# Nanobody design against a Ner family transcriptional regulator

The target is a Ner family transcriptional regulator from Hyphomicrobiales.

Target sequence: MARKRWDRFTIKAEVHRRKSTLTKIATDAKLDPSACRSALIRRHFAGEKALAAFLGLEPADLWPDRYETPSSGTQDSACRTGATSQNVHGRPDMGAAA

Starting nanobody, numbered sequentially rather than by an antibody scheme: QVQLQESGGGLVQAGGSLRLSCAASGNTSNIRVMGWYRQAPGKEREFVASISIFGTATYADSVKGRFTISRDNAKNTVYLQMNSLKPEDTAVYYCAVIRLLSPGSREYDEYWGQGTQVTVSS

Modelled complex:
């Protein structure tokens, strides 16, 4: 039993342990080849979905802060910080107050 | 705190079939991924298959089309149906489970069974 945390390094390590690549996961899902790499760096709904599915997880398991409900004050938090652009940009159903 | 109990290994002729089972017990809350790895003598452990709580499966290229993974969430049990077995499938097969520590946390634990021997004779 070993305690771990999902981050860009452990996600990549698991993909490699399963003998795949971020590029292959993206192209198998019929996405741009960079989609899963982009998901590691910033919100990218389709890449997140493909990468999580490959790992047997949900996107919120890997990136809980990207799929939070509005319970925290750290969601680029002021209303005037462009909450609508964040909500539209990649998480329409989950984007409230993020 | 998760215990894994594997069964179904054994000796089989090439072209034959086996079905492996692995039951999880103990603290089974938040088990997300169940899967199988294998290790042949003198080789590194390699991924075989995994399955999500929704039934989405991933397979190593070497077993696609021959092996089928499934799970029964009510029993916290994962199965591996192995068909068209080849001598290169000979290995100790390990059950593995990924359990999240809590919803909304990136932290997880990985649990391993003790393994079950599969031997495919030519």
């Amino acid at each position: 039993m070993a305690r771990k945390r999902w981050d860009r390094f452990t996600i990549k390590a698991e993909v490699h342990r399963r003998k795949s690549t971020l590029t292959k996961i993206a192209t198998d899902a019929k996405l741009d080849p960079s989609a899963c790499r982009s998901a590691l760096i910033r919100r990218h709904f389709a890449g997140e979905k493909a990468l999580a599915a490959f790992l047997g997880l949900e996107p919120a398991d890997l990136w809980p802060d990207r799929y939070e409900t509005p319970s925290s004050g750290t969601q680029d938090s002021a209303c005037r910080t462009g909450a609508t652009s964040q909500n539209v940009h990649g998480r329409p159903d989950m984007g409230a107050a993020a | 705190q998760v215990q894994l109990q594997e069964s179904g290994g054994g000796l089989v002729q090439a072209g034959g079939s086996l079905r492996l089972s692995c039951a999880a017990s103990g603290n089974t809350s938040n088990i997300r991924v169940m899967g199988w790895y294998r290790q042949a003598p003198g080789k590194e452990r390699e991924f075989v298959a995994s399955i999500s709580i929704f039934g989405t499966a991933t397979y190593a290229d070497s077993v696609k089309g021959r092996f089928t993974i499934s799970r029964d969430n009510a029993k916290n049990t994962v199965y591996l149906q192995m068909n068209s077995l080849k001598p290169e499938d000979t290995a100790v097969y390990y059950c593995a489970v990924i359990r999240l520590l809590s919803p909304g946390s990136r932290e997880y634990d990985e649990y391993w069974g003790q393994g079950t021997q599969v031997t495919v004779s030519s």

All structures and binding effects described here are computed predictions, not experimental measurements.

## 1. Glu110Tyr

Glu110Tyr, in the binder's CDR3, is predicted to be neutral. The glutamate forms salt bridges with target Lys4 and Arg17 but sits near the like-charged Glu14. Tyrosine gives up those bridges, contacts and hydrogen-bonds to Glu14, and pairs its backbone with target Ala2. Binder Tyr37 also loses its hydrogen bond to Arg17. Gains and losses seem to cancel, and the starting design remains the template.

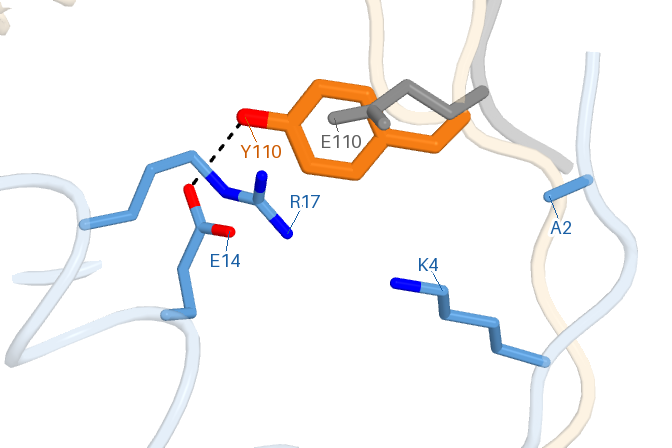
Glu110Tyr with target Ala2, Lys4, Glu14 and Arg17, showing the old side chain in gray, the new one in orange and target residues in blue. Throughout, dashed lines are the polar contacts of just the one model drawn; the text follows the consensus of the predictions, so the two can differ.

## 2. Glu107Tyr

Predicted binding is essentially unchanged by Glu107Tyr. This CDR3 glutamate lies against target Arg3 and forms a salt bridge with it, whereas tyrosine rests on target Arg5. An aromatic ring can lie flat along an arginine, which may compensate for the missing charge pair. The template keeps Glu107.

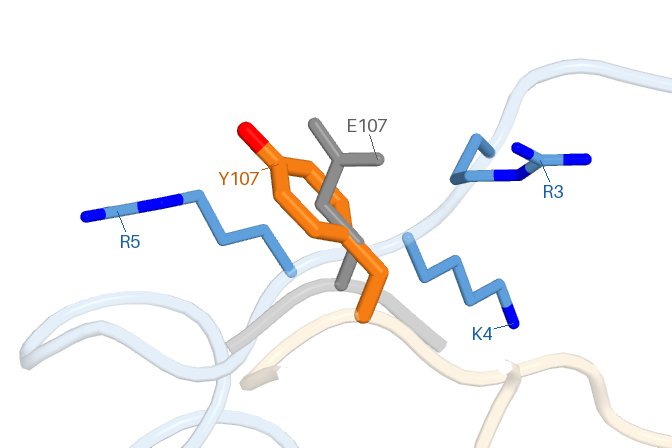
Glu107Tyr with target Arg3, Lys4 and Arg5.

## 3. Arg106Lys

Arg106Lys, also in CDR3, is predicted to be neutral. Arginine contacts target Arg5, Trp6 and Pro64, hydrogen-bonds to the Leu62 backbone and forms a salt bridge with Asp65. Lysine retains only the Arg5 and Pro64 contacts and the backbone hydrogen bond to Trp6, and its charge sits near Arg5. The arginine's polar side-chain contacts therefore appear dispensable. The substitution is not adopted.

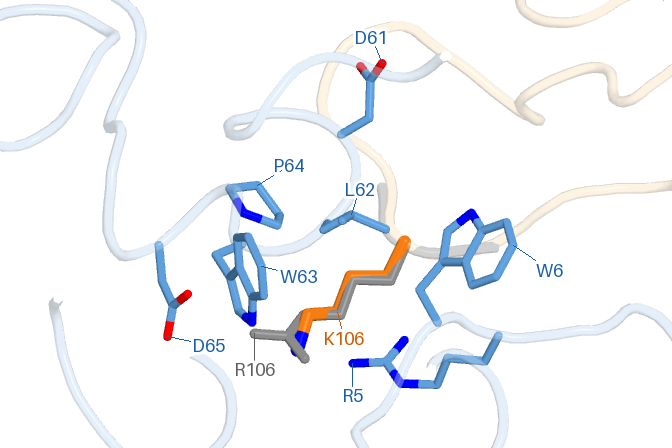
Arg106Lys with target Arg5, Trp6 and Asp61 through Asp65.

## 4. Arg32Asn

With Arg32Asn in CDR1, predicted binding is weaker. Both side chains touch target Leu57, but the shorter, uncharged asparagine cannot form the arginine's salt bridge with target Asp61. That loss is the likely cost, and Arg32 stays.

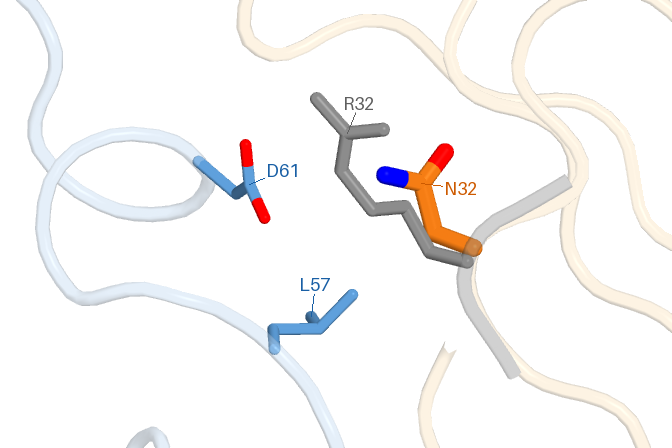
Arg32Asn with target Leu57 and Asp61.

## 5. Tyr108Trp

Tyr108Trp is predicted to be strongly deleterious and is dropped. At this CDR3 position, both residues pair their backbone with target Lys4 and lie against Lys4, Arg5 and Trp6, so the contacts do not explain the result. The larger indole may fit poorly, or the tyrosine hydroxyl may matter.

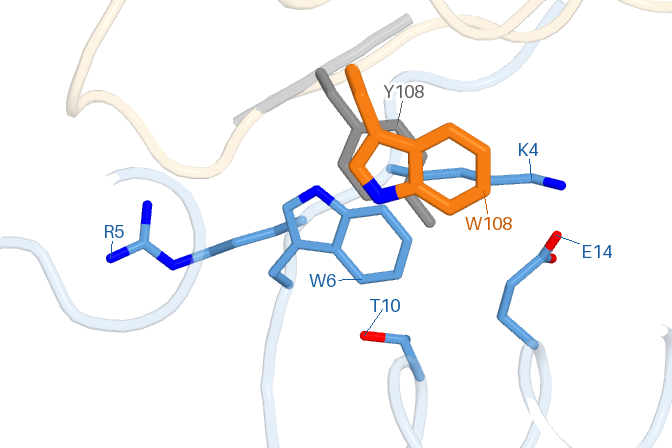
Tyr108Trp with target Lys4, Arg5, Trp6, Thr10 and Glu14.

## 6. Ser50Thr

Predicted binding is stronger with Ser50Thr in CDR2. Serine hydrogen-bonds to target Arg18, while threonine sits against that side chain. The gain comes despite the loss of hydrogen bonds from binder Tyr37 to target Glu14 and from binder Thr58 to the target Phe54 backbone. Threonine's extra methyl group plausibly gives a closer fit to the arginine. This variant becomes the template.

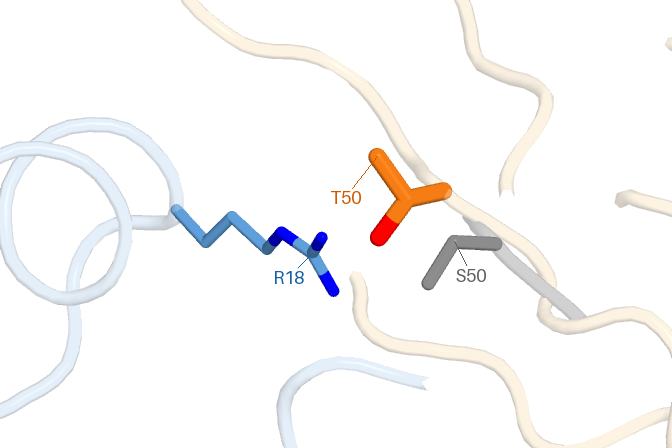
Ser50Thr with target Arg18.

## 7. Arg32Asp

Arg32Asp makes predicted binding much weaker. The arginine touches target Leu57 and pairs with Asp61, but the variant yields no reliable model of the complex, so its contacts cannot be read. A negative charge facing Asp61 would be expected to turn attraction into repulsion, consistent with the milder penalty for uncharged asparagine. Arg32 is retained.

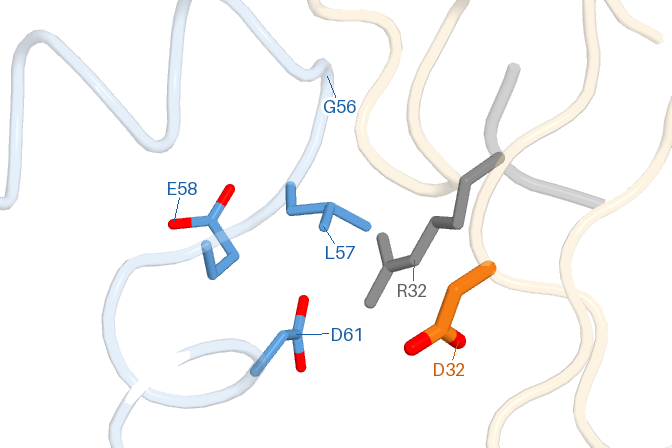
Arg32Asp with target Gly56, Leu57, Glu58 and Asp61.

## 8. Arg106Gly

Arg106Gly is predicted to be beneficial. In the current template, the arginine contacts target Arg5, Trp6 and Pro64 and forms a salt bridge with Asp65, but its charge also lies close to Arg5. Glycine keeps only the backbone hydrogen bond to Trp6.

Removing the repulsion, or allowing CDR3 a more comfortable backbone conformation, may outweigh the lost contacts. Either reading fits the neutral prediction for lysine, which is still long and positive. Gly106 joins Thr50 in the template.

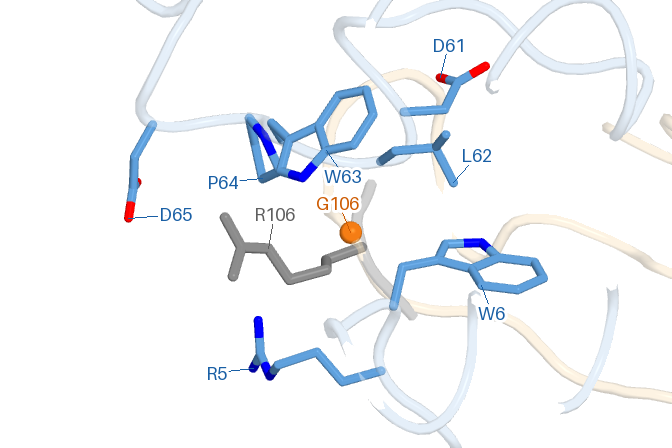
Arg106Gly with target Arg5, Trp6 and Asp61 through Asp65.

## 9. Glu107Tyr

On the updated template, Glu107Tyr again leaves predicted binding about the same. The glutamate now touches target Arg3 and forms salt bridges with both Arg3 and Arg5, while tyrosine simply lies against Arg5. Aromatic contact again seems an even trade for charge pairing, and the template is unchanged.

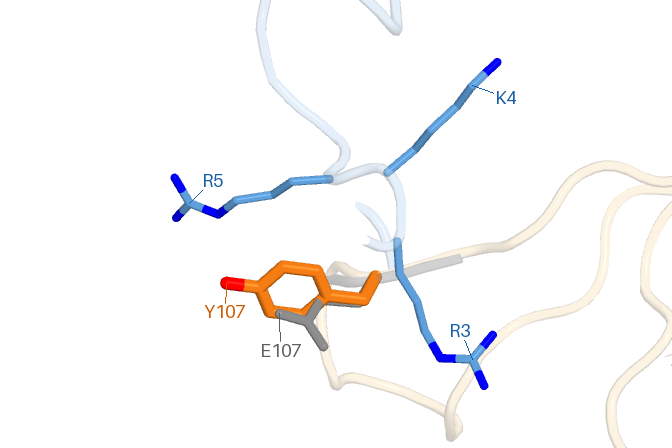
Glu107Tyr with target Arg3, Lys4 and Arg5.

## 10. Ser52Leu + Pro103Ser + Ser105Arg

Together, Ser52Leu + Pro103Ser + Ser105Arg are predicted to be deleterious. In CDR2, Leu52 touches target Gly56 as the serine does. In CDR3, Ser103 loses the proline's faint contact with target Asp61, and Arg105, like the serine it replaces, only grazes target Arg5 and Pro64.

Elsewhere, binder Asp109 gains contact with target Met1 and Arg3, including a salt bridge to the latter. Binder Val33 and Thr58 lose touch with target Gly56 and Phe54, respectively, and Thr50 loses a hydrogen bond it makes to target Arg18 in this template. The binder may sit less well on that side, but no single substitution can be blamed. None is kept.

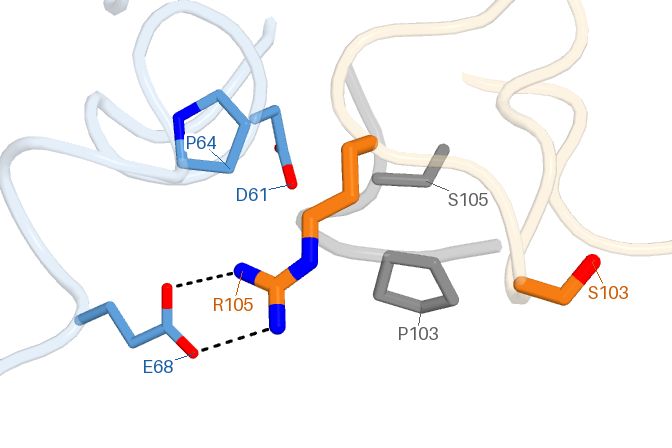
Ser105Arg and Pro103Ser with target Asp61, Pro64 and Glu68.

## 11. Asp109Tyr

The predicted effect of Asp109Tyr in CDR3 is neutral. Aspartate only brushes target Ala2 and Arg3, whereas tyrosine covers Met1, Ala2 and Arg3 and hydrogen-bonds to Arg3. Meanwhile, binder Arg32 loses its salt bridge with target Asp61, which may offset the added contact. The template keeps Asp109.

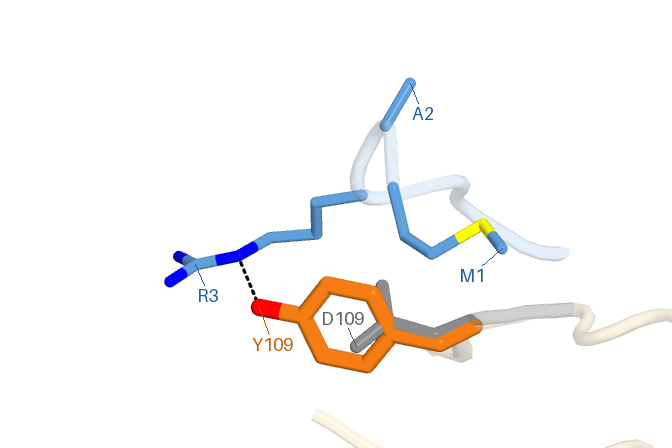
Asp109Tyr with target Met1, Ala2 and Arg3.

## 12. Val33Thr + Phe54Asn + Tyr108Phe

Predicted binding is much weaker for Val33Thr + Phe54Asn + Tyr108Phe. In CDR1, Thr33 keeps the valine's contact with target Gly56. In CDR2, Asn54 loses the phenylalanine's marginal contact with target Glu58. Phe108 reproduces the tyrosine's contacts with target Lys4, Arg5 and Trp6, and binder Tyr37 regains its hydrogen bond to target Glu14.

These small shifts do not account for so large a drop. The missing hydroxyl at position 108 is a candidate, but its effect cannot be separated from the other substitutions. The variant is set aside.

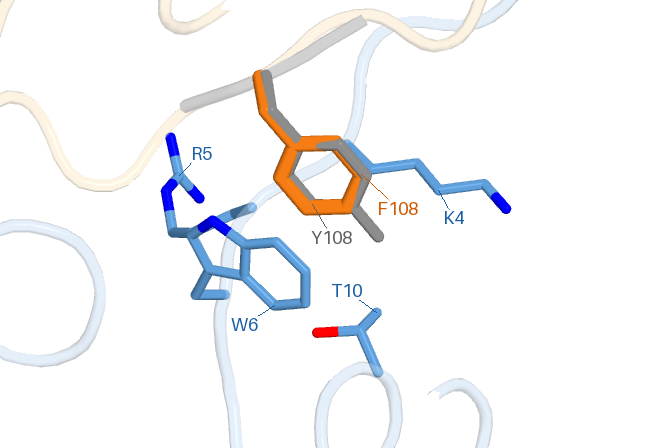
Tyr108Phe with target Lys4, Arg5, Trp6 and Thr10.

## 13. Leu101Gln + Glu107Tyr + Asp109Tyr

The CDR3 combination Leu101Gln + Glu107Tyr + Asp109Tyr is predicted to be beneficial. Gln101 replaces the leucine's nonpolar contact with target Arg3 by a hydrogen bond. Tyr107 gives up the salt bridges to target Arg3 and Arg5 but lies against both residues, and Tyr109 turns a glancing contact into coverage of target Met1, Ala2 and Arg3.

Each tyrosine alone is predicted to be neutral on this same template. The gain could therefore come from Gln101, which is not tested alone, or from the substitutions cooperating around Arg3. All three enter the template.

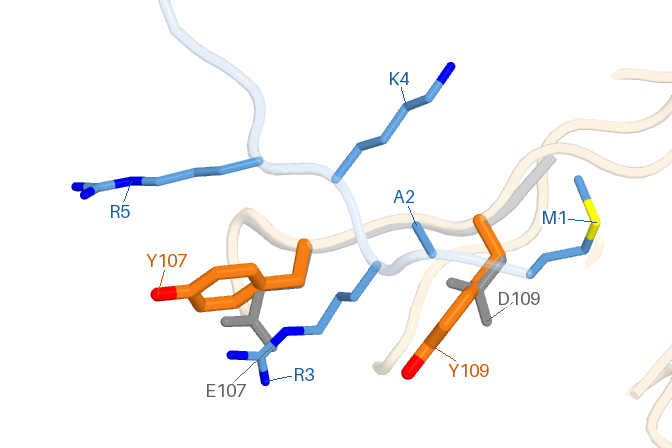
Glu107Tyr and Asp109Tyr with target Met1 through Arg5.

## 14. Val33Ala + Gln101Phe + Tyr107Glu

Val33Ala + Gln101Phe + Tyr107Glu is predicted to be strongly deleterious. Ala33 touches target Leu57 as well as Gly56. Phe101 contacts target Arg3 without the glutamine's hydrogen bond, and Glu107 restores salt bridges to target Arg3 and Arg5 while still touching both.

Other contacts rearrange. Binder Arg32 shifts from target Leu57 toward Asp61, Tyr37 trades contact with target Arg17 for a hydrogen bond to Arg18, and Thr50 moves from Arg18 to target Gly56. The lost Arg3 hydrogen bond and this altered seating may both contribute, and the restored salt bridges do not make up the difference. The template stands.

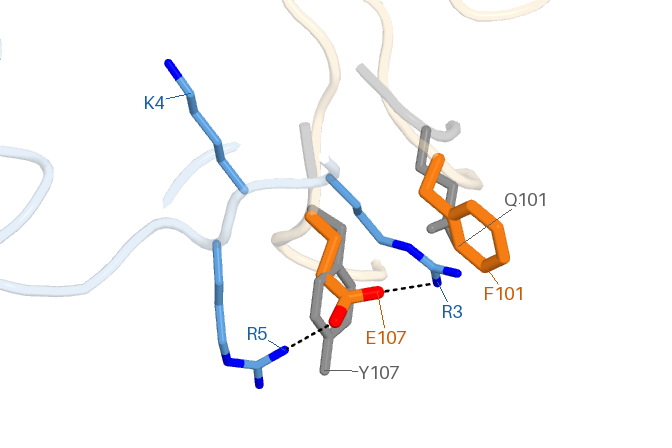
Tyr107Glu and Gln101Phe with target Arg3, Lys4 and Arg5.

## 15. Tyr108Asp

With Tyr108Asp, predicted binding is much weaker. The tyrosine pairs its backbone with target Lys4 and lies along Lys4, Arg5 and Trp6, but the aspartate variant cannot be placed on the target with confidence. Although this stretch is basic, a small carboxylate apparently cannot replace the ring. Taken with the tryptophan result, this suggests a specific fit for Tyr108, which stays.

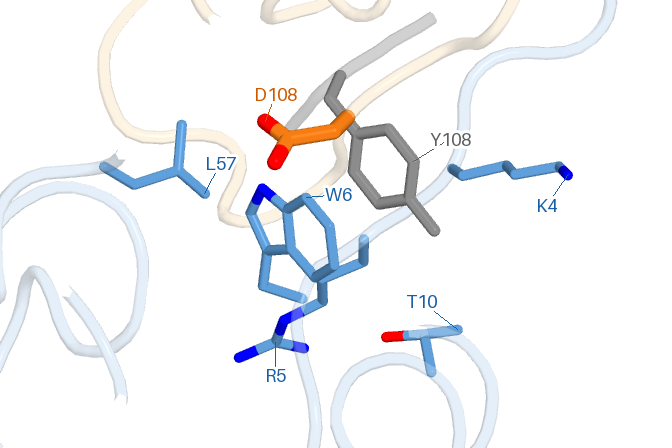
Tyr108Asp laid onto the earlier design's pose, with target Lys4, Arg5, Trp6, Thr10 and Leu57.

## 16. Thr50Ser

The reversion Thr50Ser is predicted to be strongly deleterious. Threonine rests against target Arg18, while serine makes only slight contact. The result mirrors variant 6 in a different background and supports the inference that the methyl group improves the fit. Thr50 is kept.

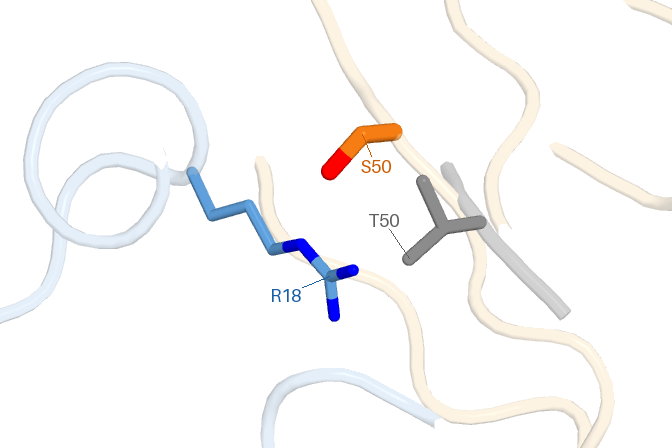
Thr50Ser with target Arg18.

## 17. Phe54Tyr

Phe54Tyr in CDR2 leaves predicted binding about where it is. The binder's phenylalanine only skims target Glu58, and tyrosine adds a hydrogen bond to it. A bond at the edge of the interface competes with water, which may explain why it brings no clear gain. The substitution is not carried forward.

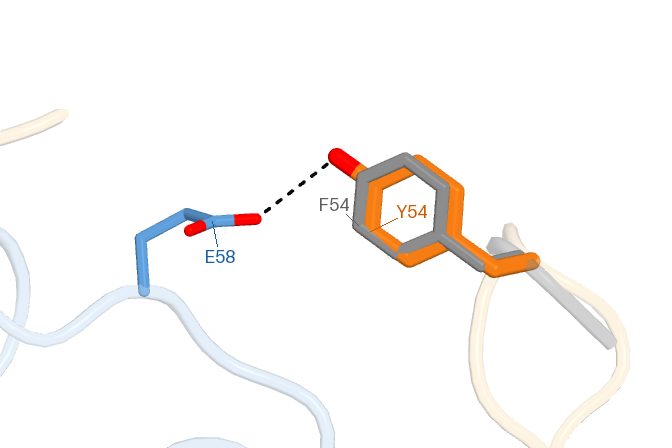
Phe54Tyr with target Glu58.

## The final design and what the target favors

The best design is variant 13, carrying Ser50Thr + Leu101Gln + Arg106Gly + Glu107Tyr + Asp109Tyr. Its predicted binding is much stronger than that of the starting design, and its interface is modelled with confidence.

Final sequence: QVQLQESGGGLVQAGGSLRLSCAASGNTSNIRVMGWYRQAPGKEREFVATISIFGTATYADSVKGRFTISRDNAKNTVYLQMNSLKPEDTAVYYCAVIRLQSPGSGYYYEYWGQGTQVTVSS

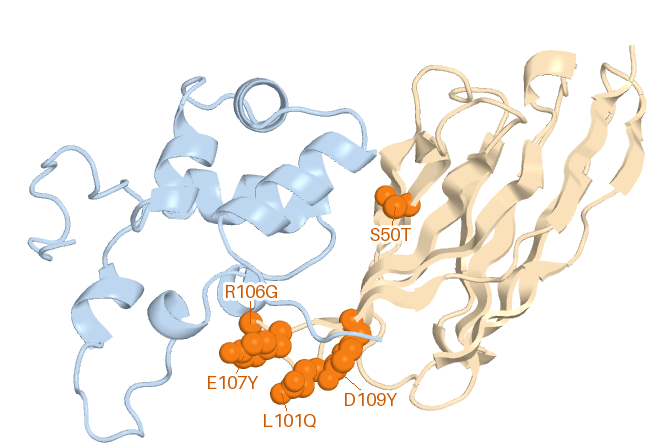
The final complex, with the target in pale blue, the binder in pale orange and side chains that differ from the start as orange spheres.

The predictions favor a CDR3 that runs along the target's N-terminal segment, Met1 to Trp6, with backbone hydrogen bonds from binder Tyr108 to Lys4 and from Gly106 to Trp6. Position 108 favors tyrosine, and 106 does better with glycine than with a long, positive side chain. Around target Arg3 and Arg5, the favored set is a hydrogen-bonding Gln101 together with aromatic Tyr107 and Tyr109, so this basic segment need not be met with acidic residues at those positions.

Away from that segment, the predictions favor threonine at binder position 50, against target Arg18, and arginine at 32, paired with target Asp61. Binder Tyr37 and Phe47 contact the target's Arg17 to Lys19 stretch, while Ile98 and Leu100 meet target Trp6 and Asp61, although none of these binder positions is varied here. Binder positions 54 and 110 tolerate tyrosine without predicted gain.

The clearest things to avoid are tryptophan or aspartate at 108, serine at 50, and asparagine or especially aspartate at 32. Substitutions at binder position 33 also call for caution, since both combinations that contain one are predicted to bind much more weakly, though neither isolates its effect.